Interviewer: The target is a lipocalin-like domain-containing protein from Streptomyces, with this sequence: MPLPRSRSDRDAPSPLPAAAGVWRALVRRPRETSTATFVLGPRGTAVLLSGTAGHGSWSTTDTGVFSYRITEPLIGADGRCTGWVDVDQTGVLRGAVFTSRGVSRVHDARGVLRSRVPVAVLARRWE

The starting nanobody, numbered sequentially along its chain, is: DVQLVESGGGLVQPGGSLRLSCAASESIANFIVMAWYRQGPGEQRELVAVIISDGSTGYADSVKGRFTISRDNAKNMVYLLMSNLRPEDTAVYYCNRSDYGPWGQGTQVTVSS

A model of the two together, with the target as the first chain:
Amino acid sequence: MPLPRSRSDRDAPSPLPAAAGVWRALVRRPRETSTATFVLGPRGTAVLLSGTAGHGSWSTTDTGVFSYRITEPLIGADGRCTGWVDVDQTGVLRGAVFTSRGVSRVHDARGVLRSRVPVAVLARRWE
Amino acid sequence: DVQLVESGGGLVQPGGSLRLSCAASESIANFIVMAWYRQGPGEQRELVAVIISDGSTGYADSVKGRFTISRDNAKNMVYLLMSNLRPEDTAVYYCNRSDYGPWGQGTQVTVSS
């Protein structure tokens, strides 16, 4: 897919960098903070590594503003799925750092919504 | 259960190259993510490289430009091509679909003059 339509020799402002990349993150919840790795692919795939791999998509919604949605399965000690988490976040990119906020929705294995957890993320580009 | 078996490690001089292989017991075509991790002596396991289903890759800064992750769905293989190896790359290397177990035995890479 294209691509910004015009790139001119005139002095147009450059858009802010996309959030594509690999990010190491602190994930804050009301009772705990944990670490995670986010992979935001340049074609819009999103991957979360924080225990069980979650996947979804991300997109730019405005200059320096993006959103991501990731489904993370919950896997018990026996390897069976015990539910899933829908992660829904809006982020702001500032240089090599982003912050994002949103709500994670936790479902049990039958699909019953069990909790909504407010989540804030502070992430630094992995190198 | 999918079993992942790492191979291809060995003893190599600084500046050398190795290709690690990760063989899966089942098709990897549906895997959204595959990654290589490493654990050096006395260190925590760290993510080194990742490849996702749209072909995108990511690398730890310490290995960018030297390591290449790839996958071959037809052979059920994920690879890590390592070049310009340094002593600090010495570690047991693991492939995995997540950042917790189960982990395989791994494959030892030792870079020593």

Designer: All structures and binding effects here come from computation rather than measurement.

Interviewer: How should R97S rank against the starting sequence?

Designer: About level, by prediction. In the binder's CDR3, arginine and serine alike only graze target A53, so the long, charged side chain seems to add little. Binder D54 gains contact with target R43, but the starting design stays the parent sequence.

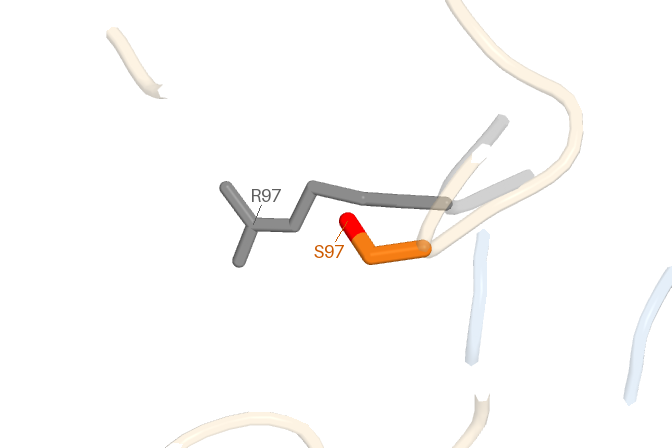
R97S, with the old side chain gray and the new one orange; target residues, blue in these close-ups, are too distant to appear here. Dashes in these pictures mark polar contacts in a single prediction; the text counts only contacts that most of the models share.

Interviewer: How does I52T, in CDR2, change affinity?

Designer: The prediction leaves it about unchanged. Isoleucine rests against target V39, while the smaller, more polar threonine hardly reaches it. Loosening that contact seems tolerable here, and the parent keeps I52.

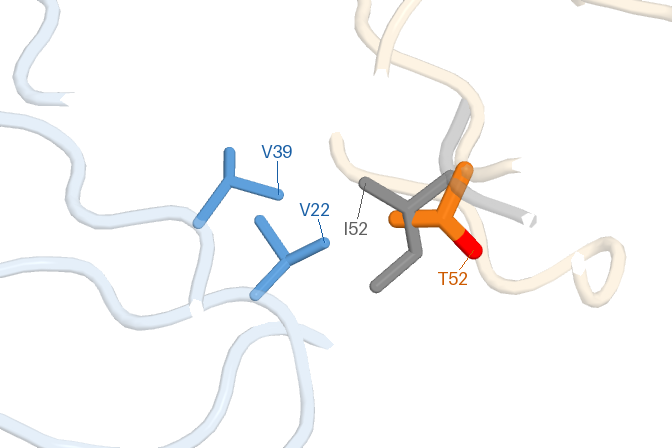
I52T near target V22 and V39, with the old binder laid onto the new pose.

Interviewer: Does D99F raise, lower or preserve binding?

Designer: It is predicted to lower it. The CDR3 aspartate hydrogen-bonds to the backbone of target G51, which a phenylalanine side chain cannot do. That loss may matter, though the variant's placement is too uncertain to tell.

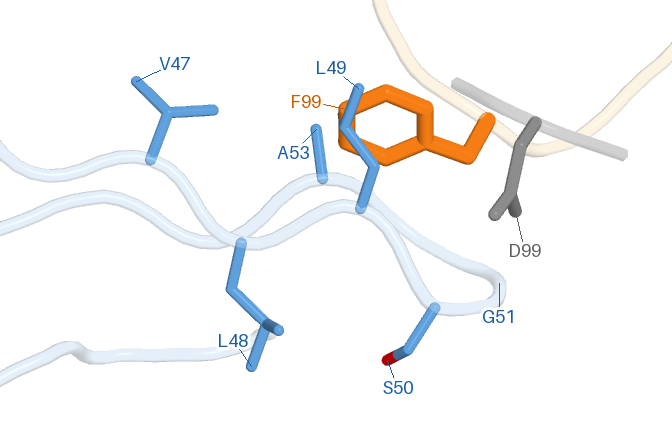
D99F laid onto the earlier design's pose, near target L49, S50 and G51.

Interviewer: Is I52W bad news for binding?

Designer: Yes, predicted binding suffers. Isoleucine sits against target V39, and the tryptophan variant has no reliable placement. The large ring may be hard to accommodate there.

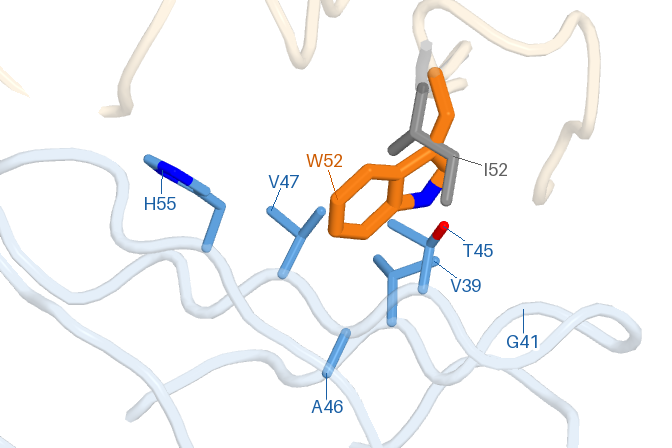
I52W laid onto the earlier design's pose, near target V39, T45 and V47.

Interviewer: Where should S98N rank against the parent sequence?

Designer: Above it in predicted binding, so it becomes the new parent. The CDR3 serine lies against target T52, whereas asparagine only brushes A53. Its amide offers more ways to hydrogen-bond, but these contacts don't explain the gain.

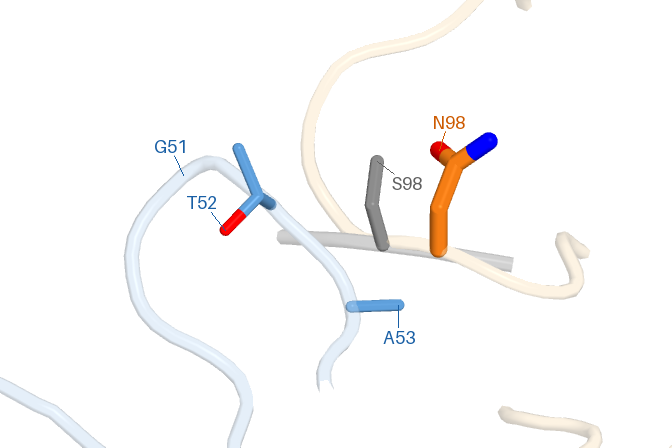
S98N beside target G51, T52 and A53.

Interviewer: What does D54G do to affinity?

Designer: It is expected to lower it sharply. This CDR2 aspartate makes a backbone hydrogen bond with target R43, and the glycine variant cannot be placed with confidence. Glycine could make that bond too, so I suspect added flexibility or the loss of a negative charge near the arginine.

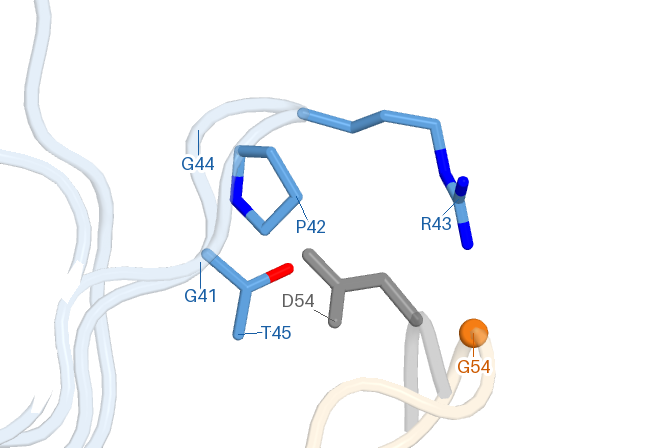
D54G laid onto the earlier design's pose, near target P42, R43 and T45.

Interviewer: Is binding raised, lowered or preserved by I52M?

Designer: Lowered, in the prediction. In this parent, isoleucine nestles against target V39, T45 and V47, while the methionine variant's pose is uncertain. Methionine is also hydrophobic, so its longer, more flexible shape may be the difficulty.

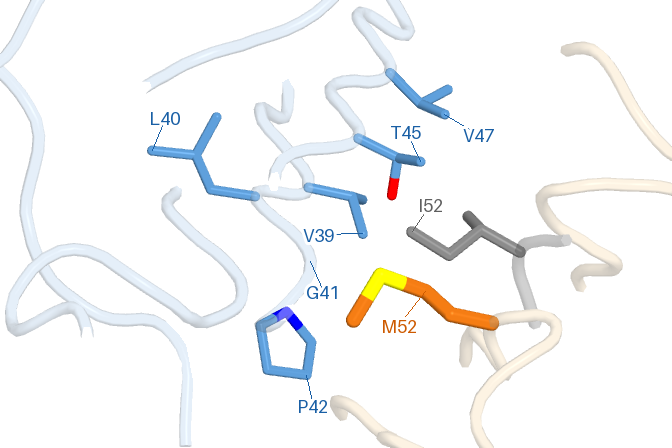
I52M near target V39, T45 and V47.

Interviewer: Does Y59A spell trouble?

Designer: No, the predicted effect is neutral. Tyrosine and alanine at this CDR2 position both just skim target W126, suggesting the ring contributes little. Binder D54 gains contact with target R43, but the parent retains Y59.

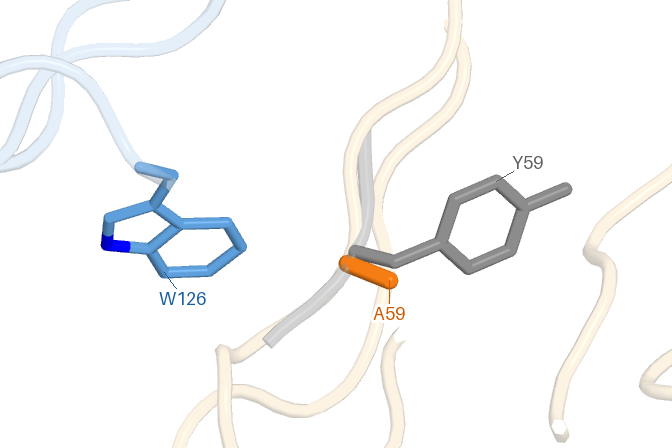
Y59A beside target W126.

Interviewer: How does D99E compare with the parent?

Designer: It ranks higher in predicted binding and is carried forward alongside N98. Aspartate touches target L49 and G51 and hydrogen-bonds to the backbone of S50, G51 and T52. Glutamate keeps the L49 and G51 contacts, but bonds to G51 backbone to backbone.

Elsewhere, binder I32 meets target V47 and binder K64 meets target E127. The longer acid may let the nanobody settle differently, which could account for the gain.

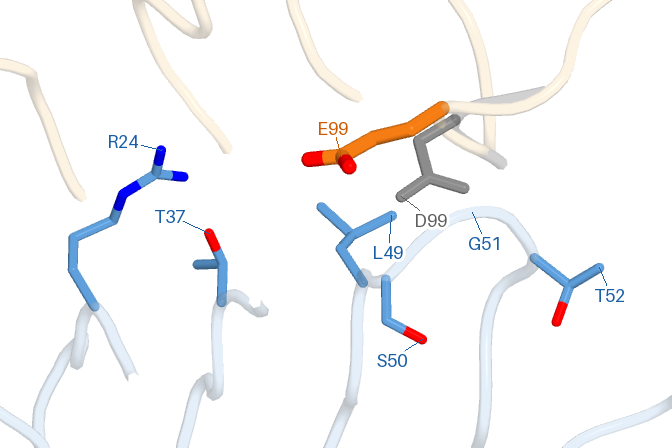
D99E near target R24, L49, S50, G51 and T52.

Interviewer: How does affinity respond to I52V?

Designer: It falls steeply in the prediction. Isoleucine reaches target V39 and V47, while the shorter valine reaches only V39. Binder N98 gains contact with target A53, but E99 loses its backbone bond to target G51. Since threonine was tolerated in an earlier parent, size alone doesn't explain the drop.

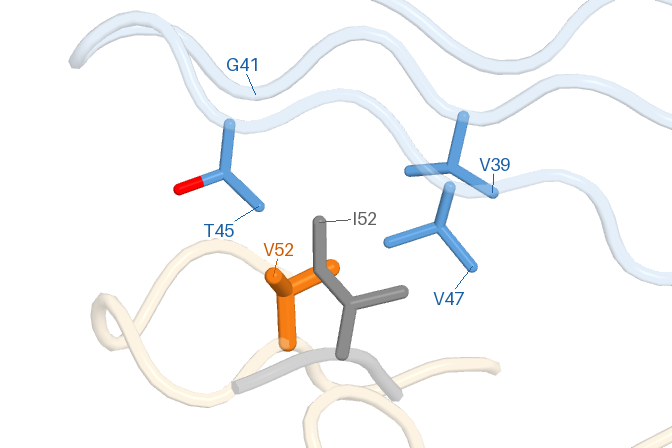
I52V near target V39 and V47.

Interviewer: Does D54Y strengthen, weaken or preserve binding?

Designer: It is predicted to weaken it greatly. Aspartate has its backbone bond to target R43 and leans on T45, while the tyrosine variant has no dependable pose. Taken with glycine, this suggests that a short, acidic side chain suits this target loop.

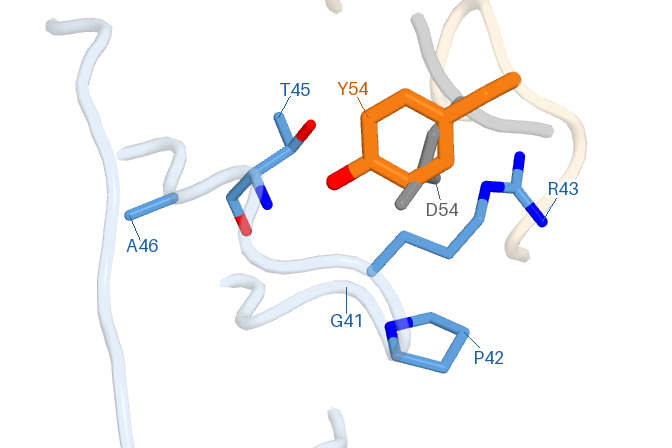
D54Y laid onto the earlier design's pose, near target P42, R43 and T45.

Interviewer: Is N98E bad news?

Designer: Yes, predicted binding suffers badly. Asparagine rests on target T52 in this parent, while glutamate only grazes T52 and A53. Binder I32 loses target V47, and E99 loses its backbone bond to target G51. A longer, charged residue beside E99 may unsettle CDR3.

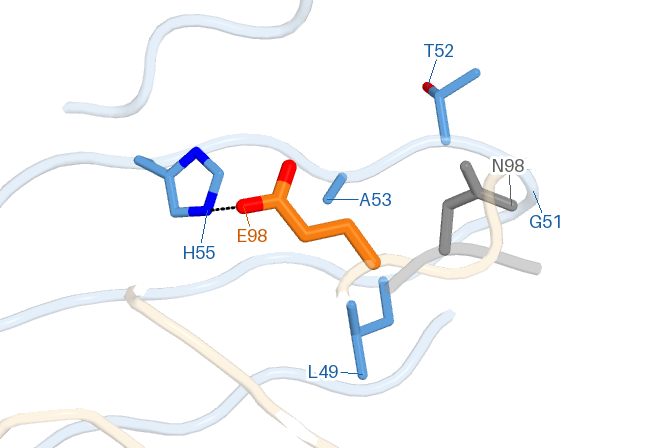
N98E near target G51, T52 and A53.

Interviewer: Where does N98G rank?

Designer: Below the parent, by prediction. Glycine gives up the contact with target T52 and only skims L49 and A53. Binder I32 again loses target V47, and E99 loses both its L49 contact and its G51 backbone bond. I infer that asparagine helps hold the loop in position.

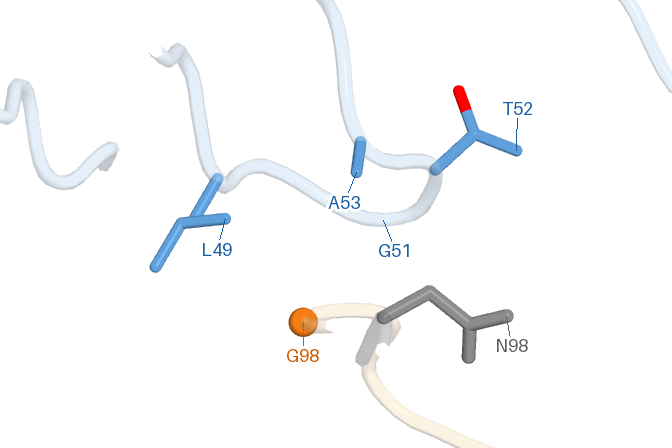
N98G near target L49, T52 and A53.

Interviewer: How does E99T change affinity?

Designer: It is predicted to lower it. Threonine keeps glutamate's contact with target L49 but loses both the packing and the backbone bond at G51, while binder I32 loses target V47. A neutral, branched side chain may suit this loop less well than an acid.

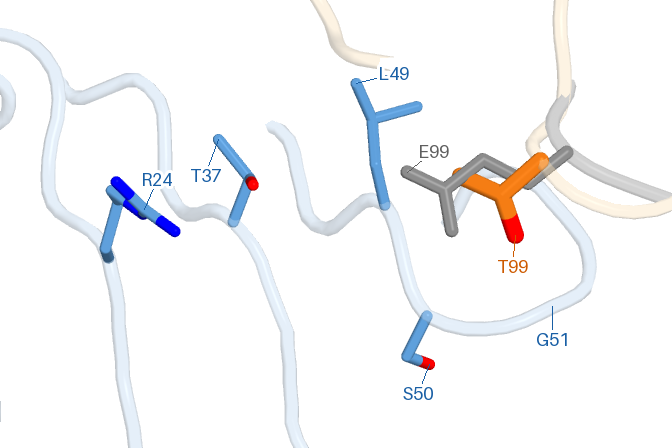
E99T near target L49, S50 and G51.

Interviewer: Does G58F raise, lower or preserve binding?

Designer: It raises predicted binding greatly and joins N98 and E99 in the parent sequence. The CDR2 glycine hardly reaches target V22 and W126, whereas phenylalanine lies against G21, V22, V39 and E127. Its ring probably covers a largely nonpolar strand surface that glycine leaves open.

Other contacts shift too. Binder D54 meets target R43, S56 meets P42, and N98 hydrogen-bonds to the G51 backbone. Meanwhile binder V50 loses target V39, I52 loses V47, and E99 loses its G51 backbone bond.

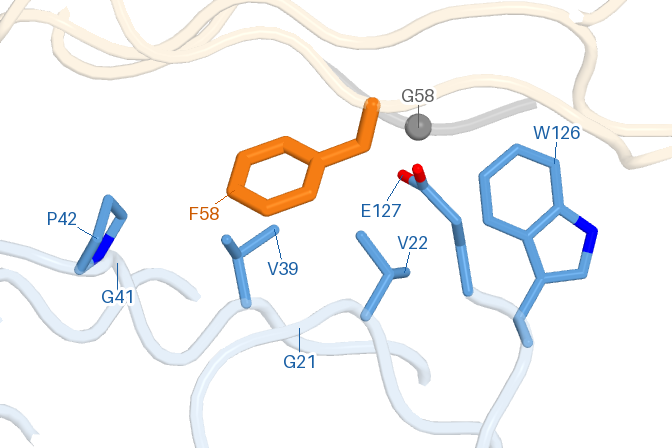
G58F near target G21, V22, V39 and E127.

Interviewer: Is going back with E99D bad for binding?

Designer: No, it is predicted to be neutral, and E99 stays. In this parent, glutamate forms a salt bridge with target R24, hydrogen-bonds to T37 and S50, lies against S50 and pairs backbones with L49. Aspartate keeps the S50 and L49 interactions and rests against L49, but misses R24 and T37.

Binder Y100 trades a bond to the target's T35 backbone for one to G51, and N98 loses its G51 bond. With F58 present, either acid seems to serve, so the salt bridge looks dispensable.

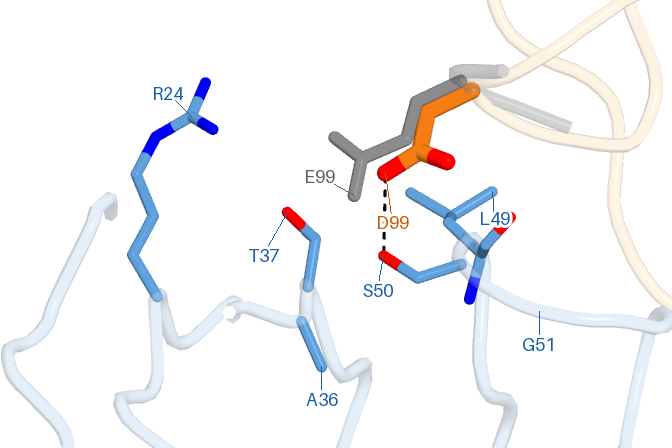
E99D near target R24, T37, L49 and S50.

Interviewer: How should E99P rank against the parent?

Designer: Below it in predicted binding. Glutamate's polar network gives way to a simple contact with target L49. Proline has neither a carboxylate nor a backbone NH, which plausibly explains that. Binder I52 gains target T45 and V47, but D54 loses its packing against R43 and Y100 its bond to T35.

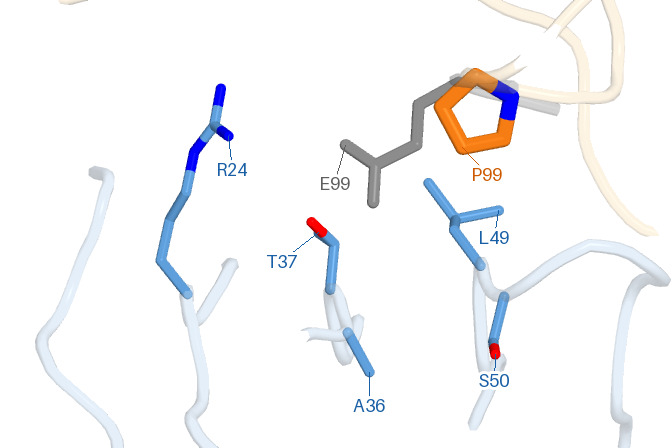
E99P near target R24, T37, L49 and S50.

Interviewer: What does F58P do to affinity?

Designer: It is expected to cut it sharply. Phenylalanine spans target G21, V22, V39 and E127, while proline touches only V22. The small ring probably cannot cover that surface, and it may also distort the binder's backbone.

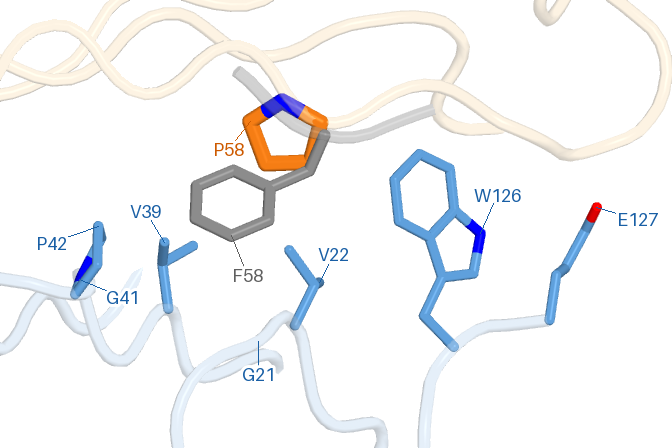
F58P near target G21, V22, V39 and E127.

Interviewer: Does I52Y raise, lower or preserve binding?

Designer: It lowers predicted binding by a wide margin. Tyrosine keeps isoleucine's contact with target V39, adds G41, and hydrogen-bonds to the backbone of both. Yet binder D54, N98 and Y100 lose their bonds to target R43, G51 and T35, respectively. Fitting the ring may displace the rest of the interface.

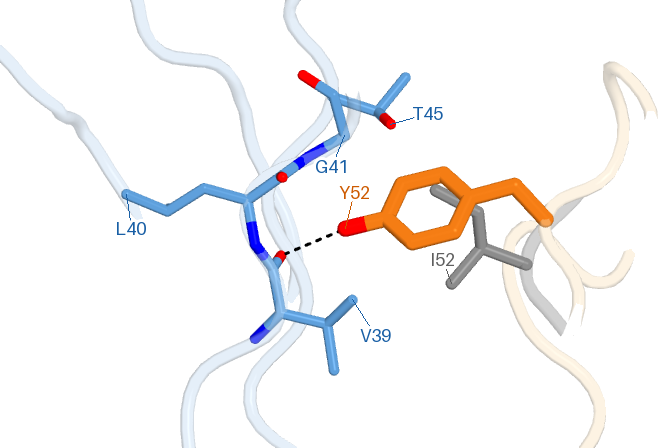
I52Y near target V39 and G41.

Interviewer: Which design comes out best overall?

Designer: The one carrying S98N, D99E and G58F. It is predicted to bind far better than the start, with a confidently modelled interface.

Its sequence is: DVQLVESGGGLVQPGGSLRLSCAASESIANFIVMAWYRQGPGEQRELVAVIISDGSTFYADSVKGRFTISRDNAKNMVYLLMSNLRPEDTAVYYCNRNEYGPWGQGTQVTVSS

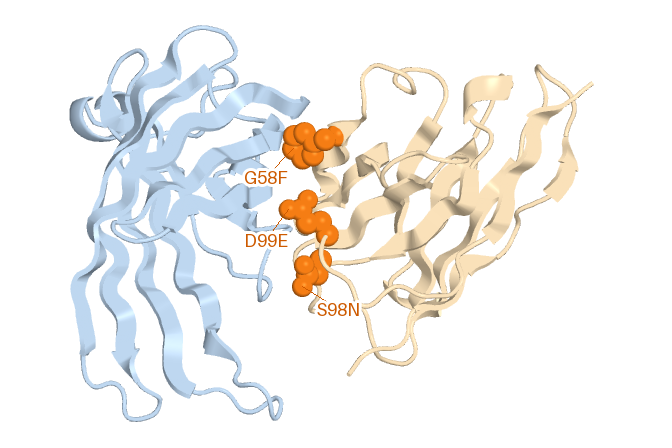
The final complex, with the target pale blue, the binder pale orange and the side chains that differ from the start as orange spheres.

Interviewer: What does this target want from a binder?

Designer: The predictions favor a broad hydrophobic side chain, phenylalanine among those tried, at binder position 58, over target G21, V22 and V39. They favor isoleucine at 52 against V39, though threonine was tolerated early on, and aspartate at 54 beside R43. In CDR3, they favor asparagine at 98 and an acid at 99, along the target loop from L49 to T52.

Binder I32 and V33 against target V47, L47 and A60 against W126, K64 paired with E127, and Y100 near S50 and G51 complete the modelled interface, though none was varied. The side chains at 59 and 97 seem to matter little.

The predictions argue against aromatics, methionine or valine at 52, glycine or tyrosine at 54, proline at 58, glutamate or glycine at 98, and phenylalanine, threonine or proline at 99. They also disfavor new local bonds that come at the cost of contacts across the rest of the interface.